A tryptophan, flanked by phenylalanines, stands out at this site on alpha-ribazole phosphatase from Thiotrichales. The design facing it is a 68-residue minibinder. Every structure here, and every statement about binding, comes from computation and not from measurement.

Target sequence: MDIYLIRHTTPAVLSGVCYGQSDIALADSFAEDVMLVKKKLTELDKDGVIISSPSGRCIQLAENLGGNVISDSRIMELNFGEWEMKNFNDINPEQLQKWTDDFVRIAPPRGESYQTLSARCQDFWNELIQQDYQQVSIVTHAGVIRALIALLLEIPLQKSFCFKVDYGSVHKFVYQKDWHAIEYLNR

Starting binder: NIHPDDRPDSPAVKQVKAIKARFERLGDSDILKAISDLEAVVEKYPKSKTARDSLIAYKAYGIPLNFR

Predicted complex (target, then binder):
Amino acid sequence: MDIYLIRHTTPAVLSGVCYGQSDIALADSFAEDVMLVKKKLTELDKDGVIISSPSGRCIQLAENLGGNVISDSRIMELNFGEWEMKNFNDINPEQLQKWTDDFVRIAPPRGESYQTLSARCQDFWNELIQQDYQQVSIVTHAGVIRALIALLLEIPLQKSFCFKVDYGSVHKFVYQKDWHAIEYLNR
Amino acid sequence: NIHPDDRPDSPAVKQVKAIKARFERLGDSDILKAISDLEAVVEKYPKSKTARDSLIAYKAYGIPLNFR
Repeated sequence: MDIYLIRHTTPAVLSGVCYGQSDIALADSFAEDVMLVKKKLTELDKDGVIISSPSGRCIQLAENLGGNVISDSRIMELNFGEWEMKNFNDINPEQLQKWTDDFVRIAPPRGESYQTLSARCQDFWNELIQQDYQQVSIVTHAGVIRALIALLLEIPLQKSFCFKVDYGSVHKFVYQKDWHAIEYLNR
Repeated sequence: NIHPDDRPDSPAVKQVKAIKARFERLGDSDILKAISDLEAVVEKYPKSKTARDSLIAYKAYGIPLNFR
């Protein structure tokens, strides 16, 4: 199975604002950004399966790639809970410090920990690899891509930030019953 | 009862305000430089709550940037 992990294109600029699952508009460059993504995906079947995060920034990209789009909430970005759409300077410093000390296990208030995100990504992955797809494109977010790569490589989640995941980047894997290969990252 | 290094006209608070203003103008690409500059303010004015709280906030924001 050829698996393409694709990060959505550049969103609208919201500097200093915390968000993950909040629905953020795409940048005015979207039409150009889509064309650049498509150039990286010339080997995809036009009737192939595309699985997308239901977030608008992912769905809009997925619908422009062609094929059959299926949405799956397990590949949504981290839920920052009560911190969603807040300026980080307006968040309680004691809560921020506790969270930064262990963001893998500690969740933002009414949000999810990175460990919780990883668990839902693992559930998605385990179901995906049981399908008979020849090719699948997964349109999602940076945190999800990092978590999936960390799961595949069996590295600690704290180490997953070493993976560069640029806007509109493509990461290709070949997955077989008894082995897998990374064809490329962050293209 | 405000520490001298937390007064609005103190050198620590003035430096923190300048760093925040630059970050607001330049955006998220300034995050690493803003953190480094805030670390220097905390080192020079270790009793400034304003500087420590700002450093905590900017370091914390660096993590959400990996989840977009």

The binder's third helix lies against the target's Phe88, Leu96 and Trp99, and its tail reaches toward Arg7 and Glu77. Each round makes substitutions in the working design, the best binder so far, and is compared with it.

## Round 1: Ala60 and Phe67

Q: What happens with A60T and F67Y together?

A: Ala60, in the third helix, rests on the target's Leu96. Phe67, in the tail, nestles among target residues including Leu78, Phe80, Phe103 and Phe161. Predicted binding is far weaker, and no reliable complex forms. A branched threonine or an added hydroxyl may fit poorly in these greasy surroundings.

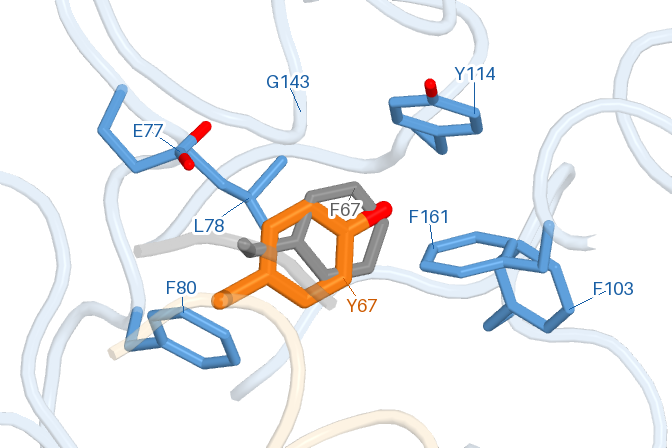
F67Y near the target's Glu77, Phe80, Phe103 and Phe161, with the old side chain gray, the new one orange and target residues blue. Here and below, any dashes link polar atoms that lie close in one sampled model; the text follows the consensus of the predictions, so the two can differ.

## Round 2: Phe23 and Ala60

Q: How does F23I with A60Y fare?

A: Phe23, in the first helix, touches the target's Phe88, while Ala60 meets Leu96. Computed binding goes down sharply, leaving no dependable placement. Tyrosine may be too bulky at 60, though losing the ring at 23 could also matter.

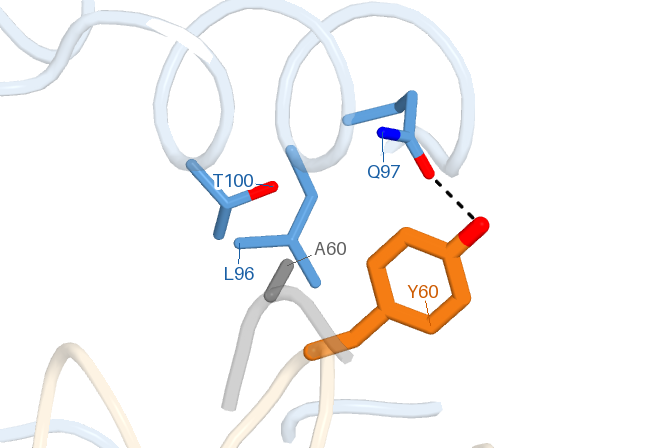
A60Y beside the target's Leu96, Gln97 and Thr100.

## Round 3: Lys20 and Ala60

Q: What do K20R and A60P do?

A: Lys20, in the first helix, grazes the target's Asn89, and Ala60 lies on Leu96. The predicted effect is strongly negative, with the binder's position uncertain. Arginine keeps the charge, so the likelier cause is proline, which interrupts a helix's backbone hydrogen bonds.

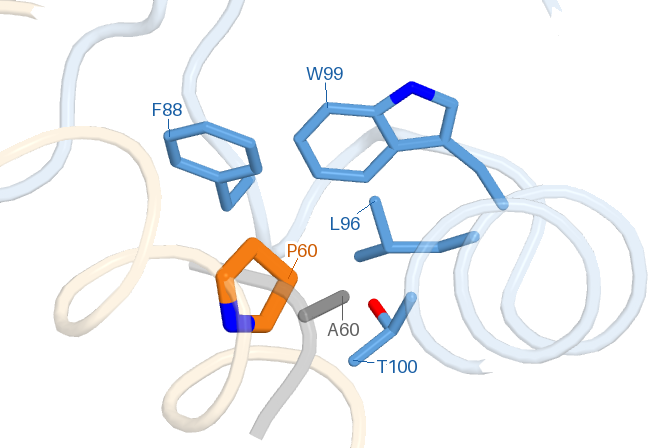
A60P among the target's Phe88, Leu96, Trp99 and Thr100.

## Round 4: Ile63

Q: What follows from I63M alone?

A: Ile63, late in the third helix, sits against the target's Trp99, Thr100, Phe103 and Phe161. Predicted binding is stronger, and I63M enters the working design. Methionine has the same partners, but its flexible, unbranched chain may settle better among the rings. Elsewhere, the binder's Asp28 trades a hydrogen bond to the target's Gly16 for one to Ser15.

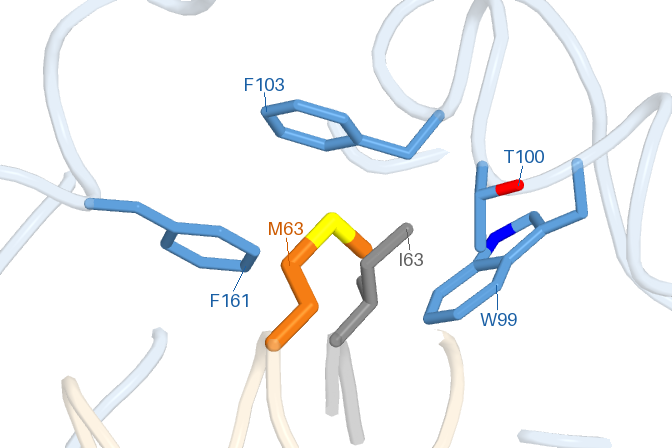
I63M with the target's Trp99, Thr100, Phe103 and Phe161.

## Round 5: Lys20 and Ala60

Q: How about K20L with A60G?

A: Lys20 now hydrogen-bonds to the target's Asn89, and Ala60 touches both Phe88 and Leu96. The variant scores far below the working design and has no convincing bound arrangement. Leucine cannot make that bond, and glycine removes a packing methyl while loosening the helix; either could contribute.

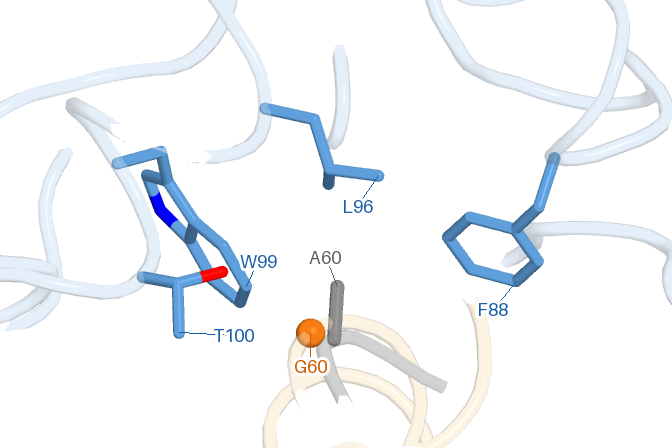
A60G facing the target's Phe88, Leu96, Trp99 and Thr100.

## Round 6: Asp53 and Met63

Q: What comes of D53N and M63I?

A: Asp53, in the third helix, leans on the target's Pro93, while Met63 meets Trp99, Thr100, Phe103 and Phe161. Computed binding goes down a long way. Asn53 still touches Pro93, but Ile63 misses Phe161. The drop exceeds what simply undoing round 4 would cost, so losing the charge at 53 probably adds to it.

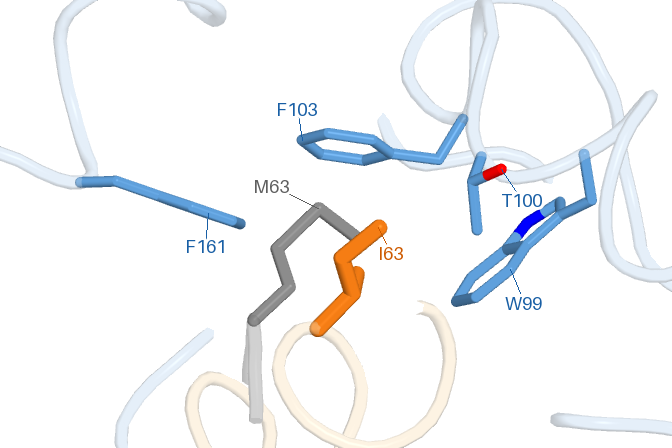
M63I against the target's Trp99, Thr100, Phe103 and Phe161.

## Round 7: Ile56 and Ala60

Q: Where do I56V and A60Q lead?

A: Ile56, a helical turn before Ala60, covers the target's Pro93, Leu96 and Gln97; Ala60 touches Phe88 and Leu96. Predicted binding is much weaker, with no trustworthy complex. Valine offers less surface, and glutamine probably pushes a long polar chain into a tight hydrophobic spot.

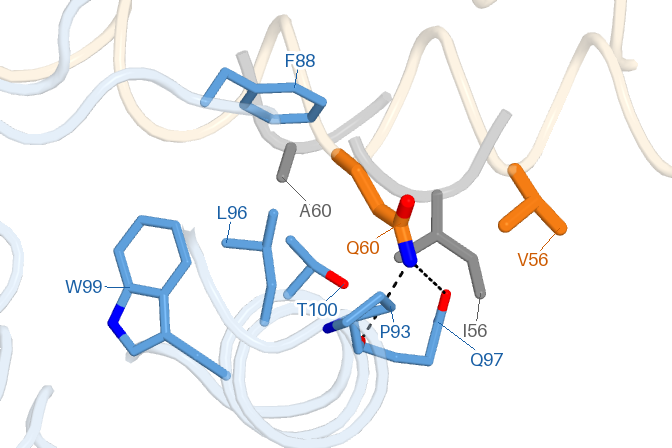
A60Q and I56V near the target's Phe88, Pro93, Leu96 and Trp99.

## Round 8: Tyr58

Q: What does Y58T change?

A: Tyr58, in the third helix, only brushes the target's Asn89. The predicted effect is negative. Thr58 makes no lasting target contact, and the binder's Lys20 loses its bond to Asn89. The ring may support neighboring binder residues, or threonine may suit the helix less well.

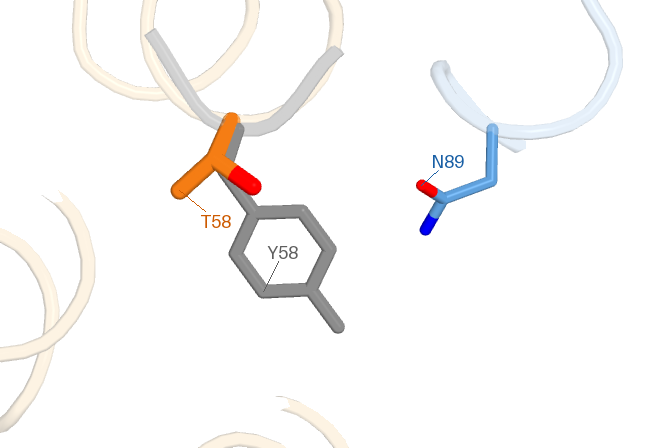
Y58T near the target's Asn89.

## Round 9: Ile56

Q: And I56L by itself?

A: Ile56 lies across the target's Pro93, Leu96 and Gln97. Computed binding is essentially unchanged, so isoleucine stays. Leucine reaches the same residues, suggesting that this patch accepts either shape of a medium-sized hydrophobic chain.

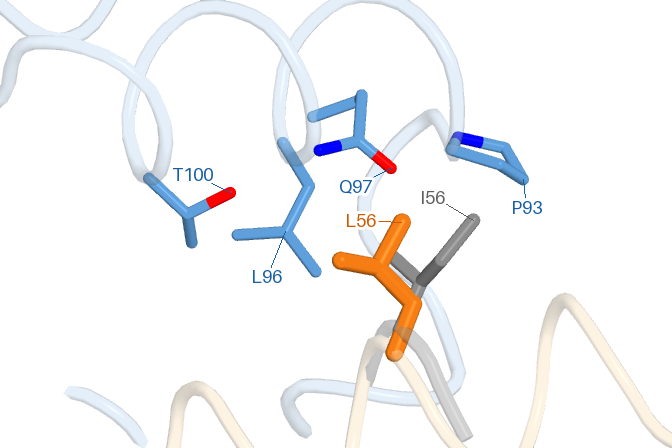
I56L alongside the target's Pro93, Leu96, Gln97 and Thr100.

## Round 10: Ala57

Q: What is the result of A57F?

A: Ala57, in the third helix, abuts the target's Phe88 and Asn89. This variant scores below the working design in predicted binding. Phe57 keeps those partners and adds Pro93 and Leu96, so extra contact is no guarantee of improvement. The ring may keep the helix from seating closely.

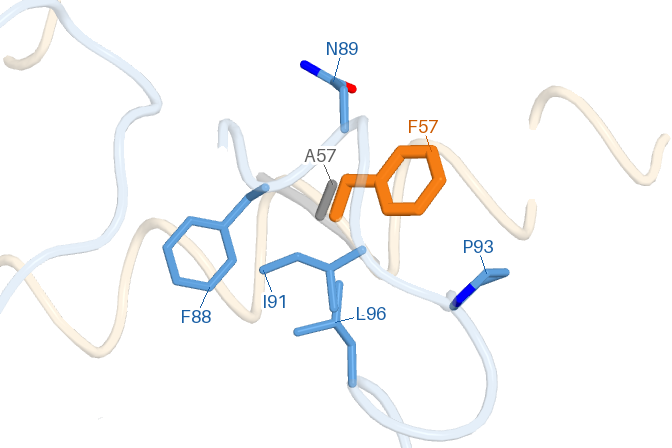
A57F amid the target's Phe88, Asn89, Pro93 and Leu96.

## Round 11: Ala57 and Phe67

Q: How do A57E and F67R play out?

A: Ala57 touches the target's Phe88 and Asn89, and Phe67 at this stage rests on Phe161. Computed binding goes down steeply. Glu57 loses Phe88. Arg67 keeps Phe161 and its backbone hydrogen-bonds to the target's Arg146, but the two positive charges lie close. Repulsion and lost packing are both plausible causes.

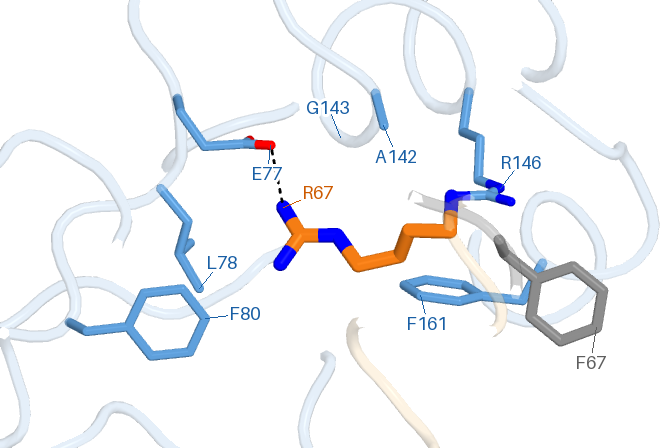
F67R near the target's Glu77, Phe80, Arg146 and Phe161.

## Round 12: Phe23 and Arg68

Q: What about F23S with R68E?

A: Phe23 now touches the target's Ser15. Arg68, the binder's end residue, lies on the target's Tyr19 and bonds to Arg7 through its backbone. Predicted binding is weaker. Ser23 has no consistent partner. Glu68 gains a hydrogen bond to the target's His8 and a salt bridge to its Arg57, but approaches the like-charged Glu77. That repulsion, or the missing ring at 23, may outweigh the gains.

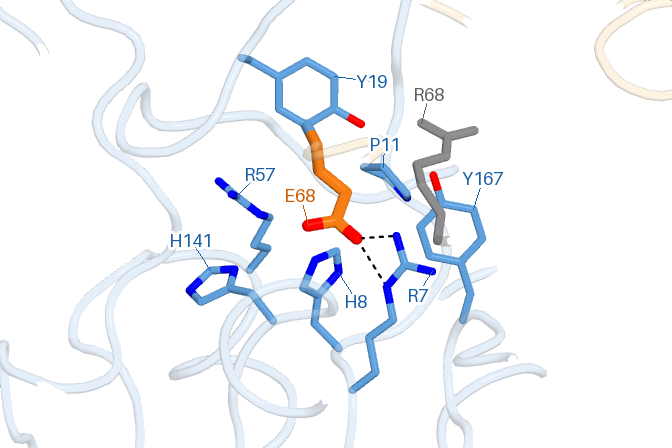
R68E near the target's Arg7, His8, Tyr19 and Arg57, with the old binder laid onto the new pose.

## Round 13: Phe23 and Ala60

Q: What happens when F23I accompanies A60L?

A: Phe23 contacts the target's Ser15, and Ala60 sits against Phe88 and Leu96. The predicted effect is heavily negative, and the binder finds no secure position. Leucine is hydrophobic and favors helices, so its size is a likely problem, although F23I may share responsibility.

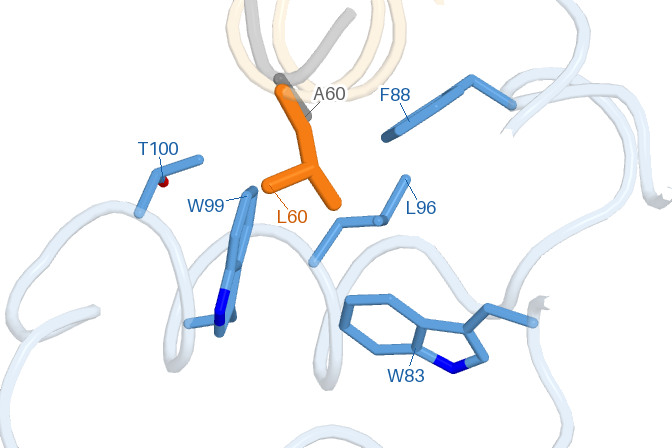
A60L among the target's Trp83, Phe88, Leu96 and Trp99, with the variant laid onto the earlier design's pose.

## Round 14: Asp28

Q: What does D28E do alone?

A: Asp28, in the second helix, hydrogen-bonds to the target's Ser15 through both side chain and backbone. Computed binding goes down. Glu28 loses those bonds and merely skims the target's Tyr167. With charge unchanged, the extra length probably spoils the geometry.

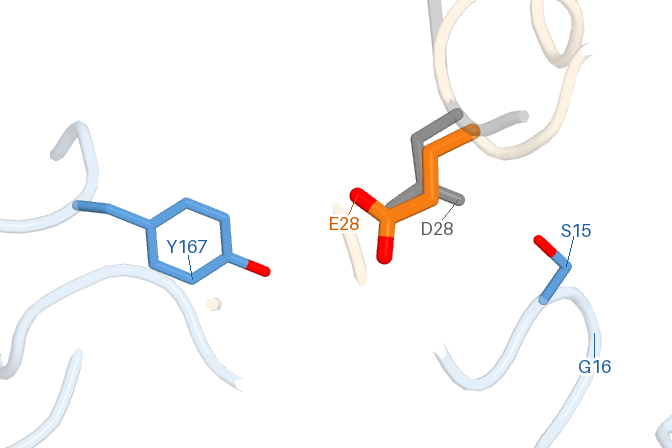
D28E with the target's Ser15, Gly16 and Tyr167.

## Round 15: Asp28 and Ala57

Q: How does D28E fare alongside A57V?

A: Asp28 bonds to the target's Ser15, and Ala57 meets Phe88 and Asn89. The pair scores well below the working design in predicted binding. Glu28 again lets go of Ser15, while Val57 keeps alanine's partners. The loss is larger than with D28E alone, suggesting that added bulk at 57 is again a burden.

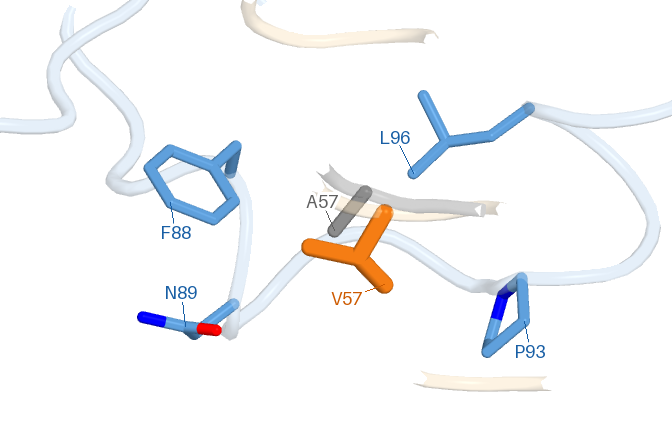
A57V beside the target's Phe88, Asn89, Pro93 and Leu96.

## Round 16: Lys20 and Pro64

Q: What do K20R and P64S bring?

A: Lys20 hydrogen-bonds to the target's Asn89, while Pro64, late in the third helix, currently has no stable target contact. Predicted binding is much stronger, and both substitutions are carried forward. Arg20 only grazes Asn89, but Ser64 touches the target's Phe80 and Phe88. The binder's Ala60 reaches Trp99, and its Asn66 forms a backbone bond with the target's Gly143. Replacing proline may let the helix end settle, though neither substitution is tested alone.

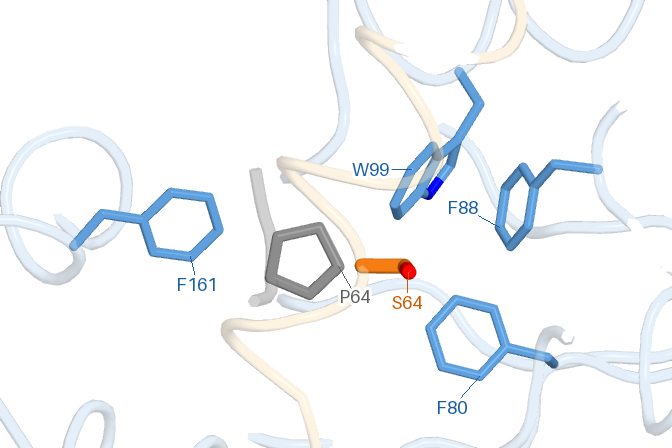
P64S among the target's Phe80, Phe88, Trp99 and Phe161.

## Round 17: Tyr58 and Met63

Q: What follows from Y58H with M63I?

A: Tyr58 lightly touches the target's Asn89, and Met63 lies against Trp99, Thr100, Phe103 and Phe161. Computed binding holds about level, so neither substitution is kept. Both new residues retain the old partners. Methionine may matter less in this background, or histidine may offset its loss; the contacts do not say which.

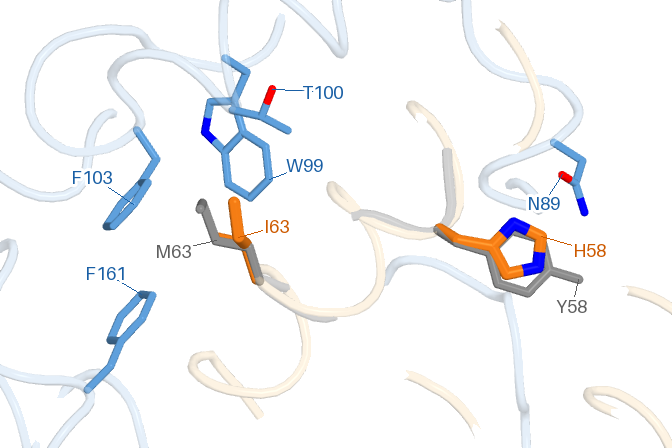
M63I and Y58H with the target's Asn89, Trp99, Thr100, Phe103 and Phe161.

## What this target wants

The best design comes from round 16 and carries K20R, I63M and P64S. Its predicted binding is far stronger than that of the starting binder, and its interface is modelled with confidence.

Final binder: NIHPDDRPDSPAVKQVKAIRARFERLGDSDILKAISDLEAVVEKYPKSKTARDSLIAYKAYGMSLNFR

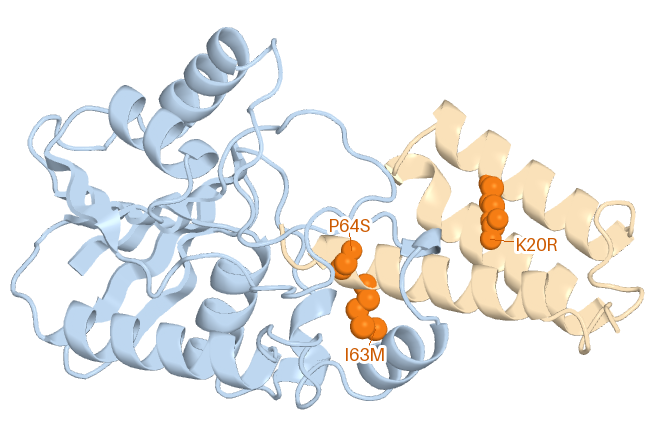
The final complex, with the target pale blue, the binder pale orange and side chains that differ from the start as orange spheres.

The predictions favor a closely seated third helix, with isoleucine or leucine at binder position 56 and alanine at 57 and 60, facing the target's Phe88 to Trp99 stretch. Every replacement of Ala60 loses the modelled complex, though each comes with a second substitution. Position 63 suits a hydrophobic chain against the target's Trp99 and Phe103, with methionine ahead when tested alone. Ser64 with Arg20 is favored over Pro64 with Lys20.

In the tail, the predictions favor keeping Phe67 among the target's aromatic rings and Arg68 on its Tyr19, while the backbone of binder residues 66 and 68 bonds to the target's Arg7, Glu77, Ala142, Gly143 and Arg146. Along the target's Ser15 and Gly16, the binder's short Asp28 and its Tyr61 supply hydrogen bonds, with Phe23 alongside. The changes to avoid, by these predictions, are bulk at 57 or 60, proline or glycine at 60, threonine at 58, a longer acid at 28, and probably a neutralized Asp53 or charges placed beside like charges on the target.